# Side-chain swaps in a minibinder against a Poribacteria protein

Our target is a low-complexity protein from Poribacteria bacterium, possibly just one domain of it.

Target sequence: MFIMGYDIRPAAKLNKARLGGADLDAVNLAGATLTHADLREVSLRSADLTGADMRDAKLTACYMPGANMAGARLSRAHMAEANMYGVSLRRATVDDADLTGVTLQAAVLAGANLKGSTFVGANLHWADLRDTDVRGADFSQADMASARLRGARYDADTRLPDGVSPDRRGMRRAD

Starting minibinder: MSLKDEISEHLKEIFDELESMLSEIDKESQKEFKKIEKKLKKADDEEALKVEKEFFDLEDKFFDKNEDEIKKIFLGEEFLD

A model of the two together, with the target as the first chain:
């Protein structure tokens, strides 16, 4: 399938692709290379991005409810204000990423590497964060009262919103 | 506010949000959550910490047991194709 002159398919080579505002709903981009791609304000509803390499990609304000990003690489990705309602990020690598103000309501992030990422003001209502690595991550002002946190690893640099006690939520100190 | 009162307020907020899903898809879990609420009313601070742990364990069990039905509620049936 060709969209904006790009061949959209599994394992597509889309480094630095300029896809801003594109309609990519339900596309299969499993294993695709999207490093440094411009995906700002794209629609990726129910898209398959399993194992995709999206390091340094721009996903600001994208719309991707129900997308599958299990095992994807999102290091240093820019995802501020994205709608990721109900996405899977299971075992994804999402370190040093900007998720400011993201909607991750009902998302599955179990086992993900979230080290050093910013979730300031994120909506994590009902998100599954079990067994994540959240060392150095900033959850200030996030809604995570209903998030599942058992086994999540935190350190002294992890910032949690008021009312979230890591020990009582079953998180593990890991310095 | 006592530790028990803090726990009670927090768990009530979570339970109120879960209640519609519980009543629609898993009435047995609903009964278990209500038992926890009753235990919490009688608890001192030390018991309340144990009850809080029970609550979170039950929450995990509910979501894991009913994964597909909960996905339908959050995402709608077309997201489950």
């Amino acid at each position: 399938m060709f969209i904006m002159g790009y061949d959209i398919r599994p394992a597509a080579k889309l480094n630095k692709a300029r896809l801003g505002g594109a309609d990519l709903d339900a596309v299969n981009l499993a294993g695709a290379t999207l490093t440094h791609a411009d995906l700002r304000e794209v629609s990726l509803r129910s898209a398959d991005l399993t194992g995709a390499d999206m390091r340094d990609a721009k996903l600001t304000a994208c719309y991707m409810p129900g997308a599958n990003m299990a095992g994807a690489r999102l290091s240093r990705a820019h995802m501020a204000e994205a709608n990721m309602y109900g996405v899977s990020l299971r075992r994804a690598t999402v370190d040093d990423a900007d998720l400011t103000g993201v909607t991750l309501q009902a998302a599955v992030l179990a086992g993900a590497n979230l080290k050093g990422s910013t979730f300031v003001g994120a909506n994590l209502h009902w998100a599954d964060l079990r067994d994540t690595d959240v060392r150095g991550a900033d959850f200030s002002q996030a809604d995570m009262a209903s998030a599942r946190l058992r086994g999540a690893r935190y350190d002294a640099d992890t910032r949690l919103p008021d009312g979230v006690s890591p020990d009582r939520r079953g998180m593990r100190r890991a310095d | 506010m006592s530790l028990k009162d803090e726990i009670s307020e927090h768990l009530k907020e979570i339970f109120d949000e879960l209640e519609s899903m519980l009543s629609e898809i898993d009435k047995e879990s609903q009964k278990e959550f209500k038992k926890i609420e009753k235990k919490l009313k009688k608890a001192d601070d030390e018991e309340a910490l144990k009850v809080e742990k029970e609550f979170f364990d039950l929450e995990d069990k509910f979501f894991d047991k009913n994964e597909d039905e909960i996905k339908k509620i959050f995402l709608g049936e077309e997201f489950l194709d």

Every structure and binding change we discuss comes from computation on predicted interfaces, and none is measured.

## E6D/I7L

We begin in the binder's first helix, where Glu6 and Ile7 only graze the target's Arg168. One swap shortens the acid, and the other moves a branch in the hydrophobic side chain.

Predicted binding is sharply reduced, and the model cannot place the variant reliably. Such faint contacts hardly explain the loss. Aspartate favors helices less than glutamate does, which may contribute. The starting design remains our incumbent, the best so far.

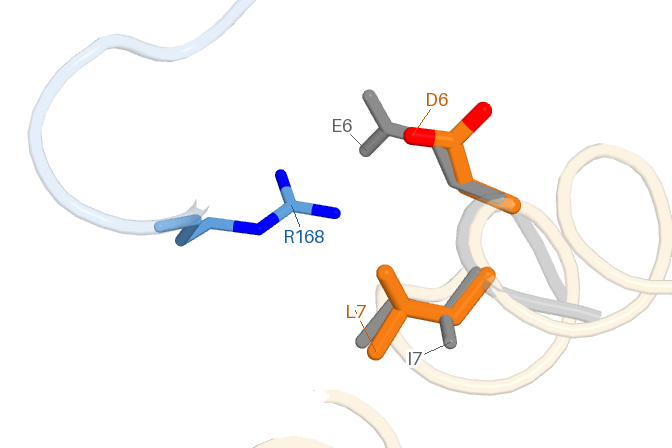
E6D/I7L near target Arg168, with the variant overlaid on the earlier pose, old side chains in gray, new ones in orange and target residues in blue. In every panel, a dashed line is a polar contact in that particular model; the text follows the consensus of the predictions, so the two can differ.

## L3S/F74Y

Binder Leu3 also just brushes target Arg168. Phe74, in the binder's third helix, rests against the target's Tyr85, Ala106 and Trp126, and its backbone hydrogen-bonds to Tyr85.

This pair leaves predicted binding greatly reduced, with no trustworthy pose. Tyrosine's hydroxyl may sit poorly among largely nonpolar neighbors, or serine may weaken the first helix. We cannot separate the two, and neither is kept.

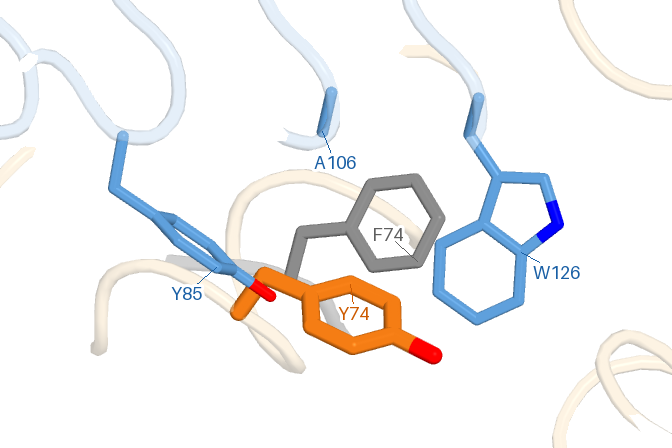
F74Y beside the target's Tyr85, Ala106 and Trp126.

## L49Q/E78D

Now consider Leu49, in the binder's third helix, which lies against target Arg168. Glu78, in the binder's tail loop, forms a salt bridge with target Arg45.

Predicted binding is reduced, so the incumbent stays. Neither new residue holds a lasting contact, although binder His10 gains one with target Arg169. Glutamine is probably a poorer partner for the hydrocarbon stem of arginine, and aspartate may be too short to maintain the bridge. Notice that keeping a charge does not guarantee keeping its interaction.

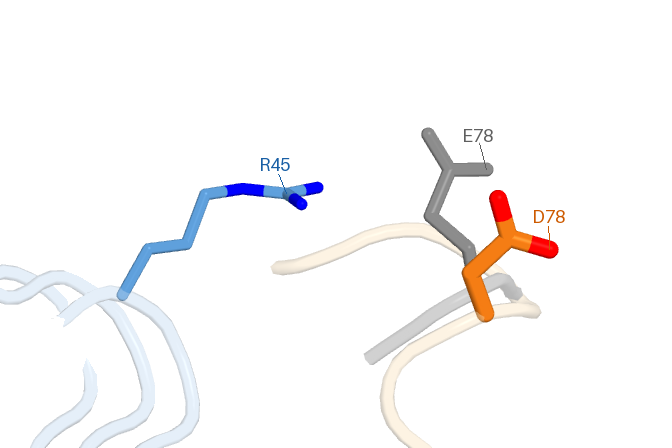
E78D beside the target's Arg45.

## E17N/K53Q

Glu17, in the binder's first helix, hydrogen-bonds to the target's His125 and Ser146 and leans on Trp126. Lys53, in the binder's third helix, puts a positive charge close to target Arg150.

The result is a large reduction in predicted binding, and the pose becomes uncertain. Removing the lysine ought to ease repulsion, so suspicion falls on the shorter, neutral asparagine, which may miss glutamate's partners. That remains an inference, and both swaps are dropped.

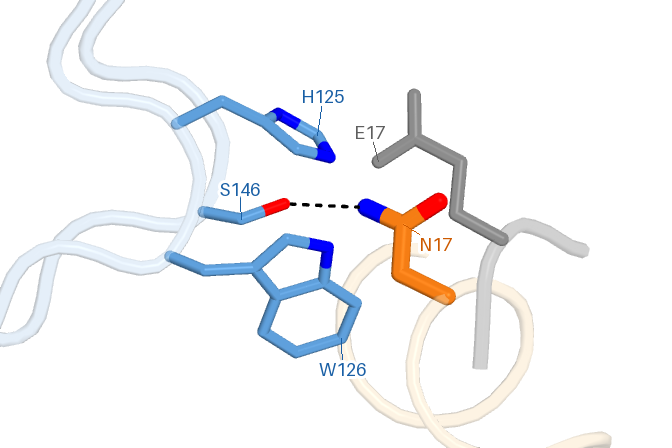
E17N with the target's His125, Trp126 and Ser146.

## D60S/F74L

Both of these swaps lie in the binder's third helix. Asp60 pairs with target Arg150, while Phe74 occupies the patch formed by target Tyr85, Ala106 and Trp126.

Predicted binding is heavily reduced, and no dependable complex emerges. Serine cannot form a salt bridge, and leucine offers less surface than an aromatic ring. Either loss could matter, and the incumbent stands.

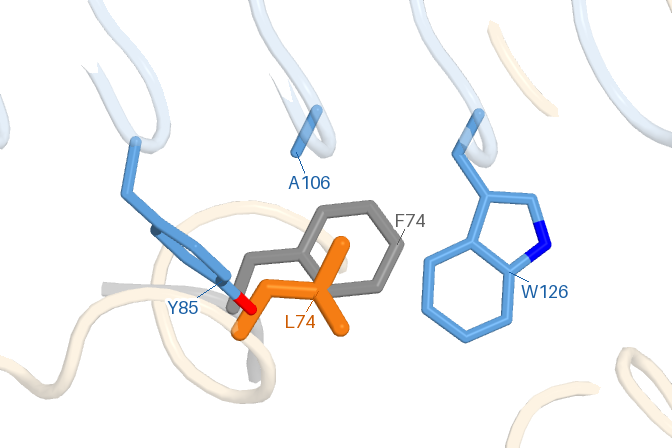
F74L among the target's Tyr85, Ala106 and Trp126.

## E52D/F74H

Glu52, in the binder's third helix, both lies along target Arg168 and pairs with its charge. It is shortened here, while binder Phe74, on the Tyr85, Ala106 and Trp126 patch of the target, becomes histidine.

With these swaps, predicted binding is much reduced and the binder's placement is unresolved. Aspartate may lack the reach, and histidine's smaller, polar ring may be a poor substitute for phenylalanine. We keep neither.

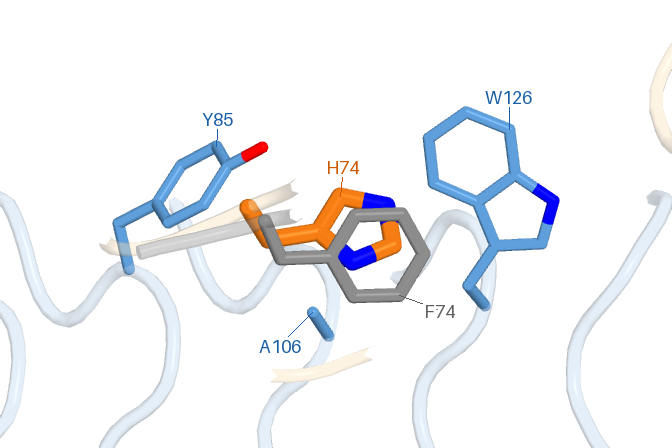
F74H next to the target's Tyr85, Ala106 and Trp126.

## V51I/E59K

Staying in the binder's third helix, Val51 has no persistent contact with the target. Glu59 lightly touches the target's Trp126, Ser146 and Arg148.

Predicted binding is reduced by a wide margin, and the variant is set aside. Neither new side chain engages the target steadily, and binder Glu17 loses its hydrogen bond to target His125. Reversing a charge beside Arg148 plausibly introduces repulsion, though the added bulk of isoleucine could also play a part.

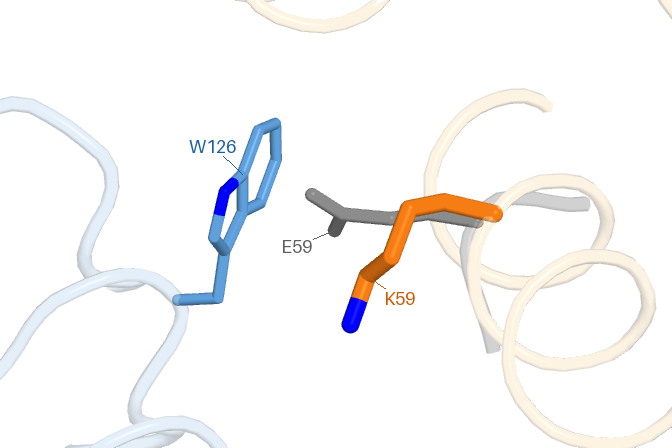
E59K near target Trp126, with the old binder superimposed on the new pose.

## D64W/E78L

Here two binder acids become hydrophobic. Asp64, in the third helix, forms salt bridges with target Arg130 and Arg148, and Glu78, in the tail, forms one with target Arg45.

We see strongly reduced predicted binding, without a credible pose. Neither replacement can balance an arginine's charge, and any new packing probably fails to compensate. The starting design is still the incumbent.

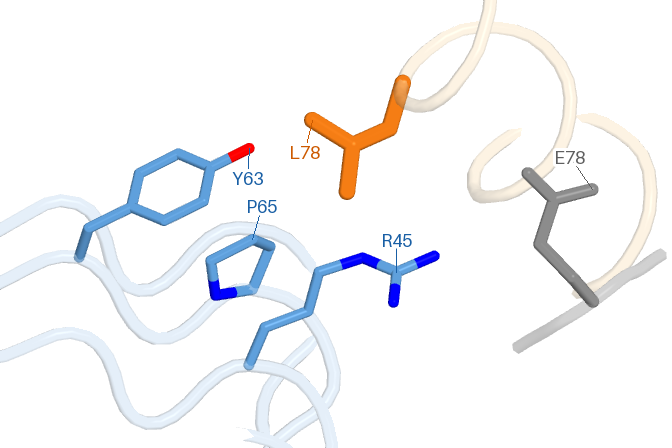
E78L overlaid on the earlier pose, near the target's Arg45, Tyr63 and Pro65.

## F74W/D81N

This variant enlarges binder Phe74, which contacts target Tyr85, Ala106 and Trp126. It also neutralizes the side chain of Asp81, the binder's terminal residue, which makes no regular contact.

Predicted binding is improved, and this becomes the incumbent. Trp74 keeps the backbone hydrogen bond to Tyr85 and packs against Ala106 and Trp126, though no longer against Tyr85. Binder Glu17 gains a hydrogen bond to target Trp126, while binder Asp64 loses its bridge to target Arg148.

Asn81 stays out of the interface, making tryptophan the likelier contributor, although it is not tested alone. A broad, mostly nonpolar ring may suit this patch, which would also fit the results with tyrosine, leucine and histidine.

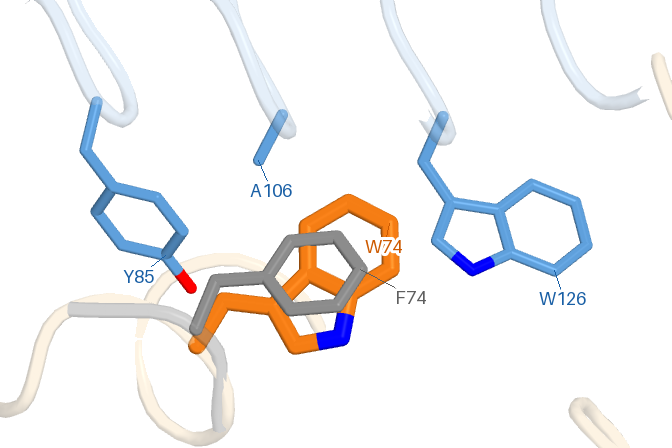
F74W with the target's Tyr85, Ala106 and Trp126.

## H10F/D57E

We now work from the design carrying F74W/D81N. His10, in its first helix, has no stable target contact, and Asp57, in its third, forms a salt bridge with target Arg150.

Together the swaps give improved predicted binding, and both are carried forward. Phe10 settles against target Ala145, and binder Ile14 gains contact with target Ser146. Glu57, however, only skims Arg150. The added nonpolar packing may outweigh the lost bridge, especially since binder Asp60 still pairs with that arginine.

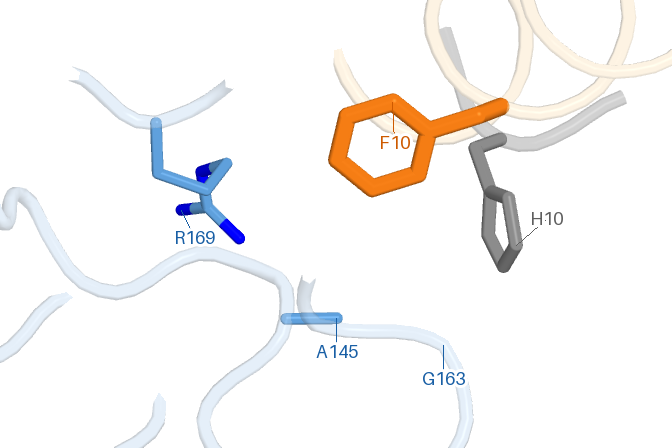
H10F near the target's Ala145, Gly163 and Arg169.

## E59F/K71F

Next, two phenylalanines enter the incumbent's third helix. They replace Glu59, at the fringe of target Trp126, Ser146 and Arg148, and Lys71, which has no consistent contact.

Predicted binding is substantially reduced, so neither stays. Phe59 does pack against those target residues, and Phe71 grazes target Ala106 and Val108. But binder Glu17 loses its hydrogen bond to target Trp126, and binder Asp60 and Leu75 lose their packing on target Arg130 and Gly86, respectively.

The rings may displace better interactions. Like lysine earlier, phenylalanine at 59 also removes a negative charge near Arg148.

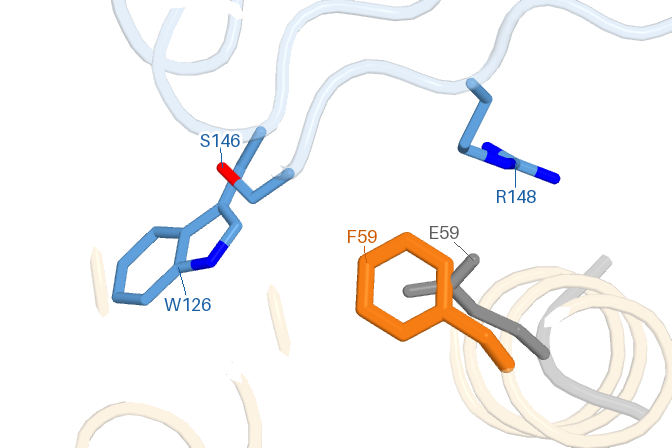
E59F beside the target's Trp126, Ser146 and Arg148.

## M21L/W74F

Met21, in the binder's first helix, makes no sustained target contact. Binder Trp74, which lies on target Ala106 and Trp126 and bonds through its backbone to Tyr85, returns to phenylalanine.

Against the incumbent, predicted binding is greatly reduced, and the variant is dropped. Leu21 remains unengaged, and Phe74 recovers its packing on Tyr85. Binder Glu17 trades its hydrogen bond with target Trp126 for one with Ser146. Binder Ile14 and Phe79 lose contact with target Ser146 and Ser46, respectively, despite gains for binder Phe10 and Leu75. The smaller ring may seat the binder differently, though M21L could contribute.

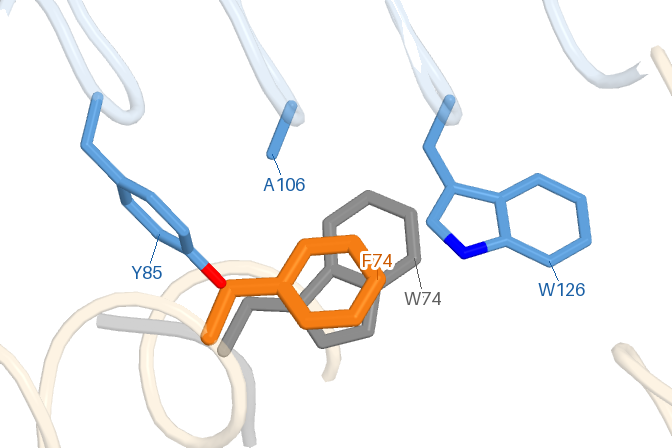
W74F, from the M21L/W74F variant, with target Tyr85, Ala106 and Trp126.

## E59F/W74F

This variant combines two swaps we have met. Binder Glu59 borders target Trp126, Ser146 and Arg148, and binder Trp74 contacts target Tyr85, Ala106 and Trp126.

Again the reduction in predicted binding is large, and the incumbent holds. Both phenylalanines pack as they did before, and binder Met21 now reaches target Trp126. Yet binder Asp60 slips off target Arg130, and binder Glu17 loses its hydrogen bond to Trp126. That bond disappears in each variant carrying either swap, which suggests it marks a favorable fit without proving it is the cause.

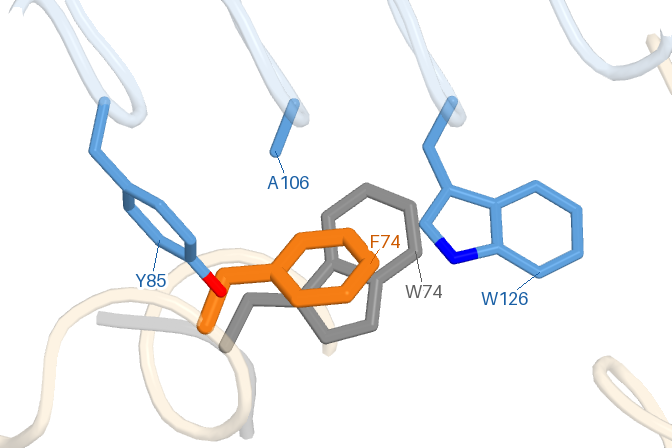
W74F, from the E59F/W74F variant, with target Tyr85, Ala106 and Trp126.

## E52A/L75A

Two residues of the binder's third helix are trimmed to alanine. Glu52 forms a salt bridge with target Arg168, and Leu75 rests on target Tyr85 and Gly86.

Predicted binding is severely reduced, and the model finds no convincing arrangement. Alanine supplies neither glutamate's charge nor leucine's bulk, so two separate parts of the interface probably weaken at once. Neither swap is retained.

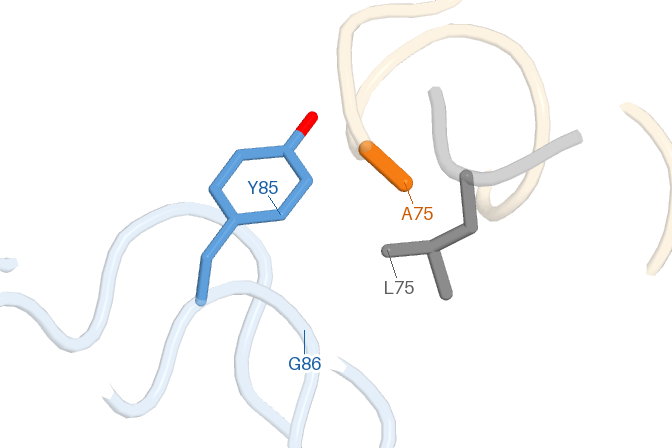
L75A superimposed on the earlier pose, next to target Tyr85 and Gly86.

## I25S/F79Y

Ile25, in the binder's first helix, makes no enduring target contact. Phe79, in the binder's tail, nestles against the target's Arg45, Ser46, Pro65 and Gly66.

Here predicted binding is reduced, and the incumbent is kept. Tyr79 retains Ser46 and Gly66 but loses Arg45 and Pro65, while binder Met21 gains contact with target Trp126. The hydroxyl may shift the ring out of place, or serine may loosen the binder's own packing.

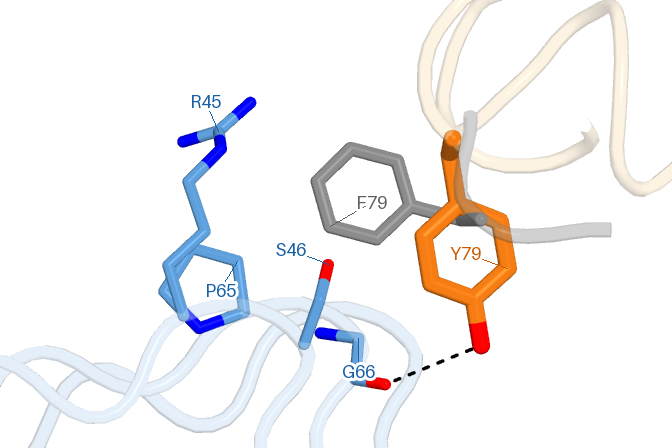
F79Y with the target's Arg45, Ser46, Pro65 and Gly66.

## The resulting design

The best design overall carries H10F/D57E/F74W/D81N. Its predicted binding is greatly improved over the start, and its interface is modelled with confidence.

Final sequence: MSLKDEISEFLKEIFDELESMLSEIDKESQKEFKKIEKKLKKADDEEALKVEKEFFELEDKFFDKNEDEIKKIWLGEEFLN

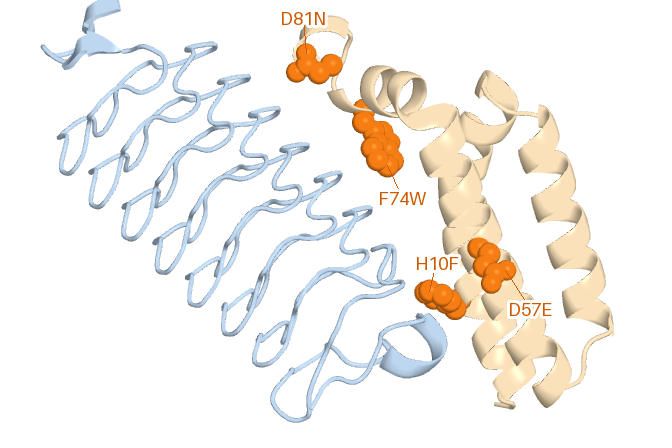
The whole final complex, with the target in pale blue, the binder in pale orange and side chains that differ from the start as orange spheres.

## What this target wants from a binder

The predictions favor nonpolar packing around target Trp126, supplied by binder Ile14, Leu18, Phe63 and Trp74. Binder Glu17 adds hydrogen bonds to target His125 and Trp126. Nearby, they favor binder Phe10 on target Ala145, Leu75 on target Tyr85 and Gly86, and Phe79 against the target loops carrying Arg45 and Pro65.

The target's arginines appear to want both charge and packing. Binder Glu52, Asp60 and Asp64 pair with target Arg168, Arg150 and Arg130, respectively, while binder Leu49, Phe56 and Phe63 lie against target Arg168, Arg169 and Arg148.

In the binder, the predictions discourage smaller or more polar residues at 74, a hydroxyl at 79, lysine or phenylalanine at 59, and shortening or neutralizing the acids at 17, 52, 60, 64 and 78. Because every variant changes two residues, these preferences are inferred. What the predictions favor overall is added nonpolar contact that leaves most of the surrounding hydrogen bonds and salt bridges in place.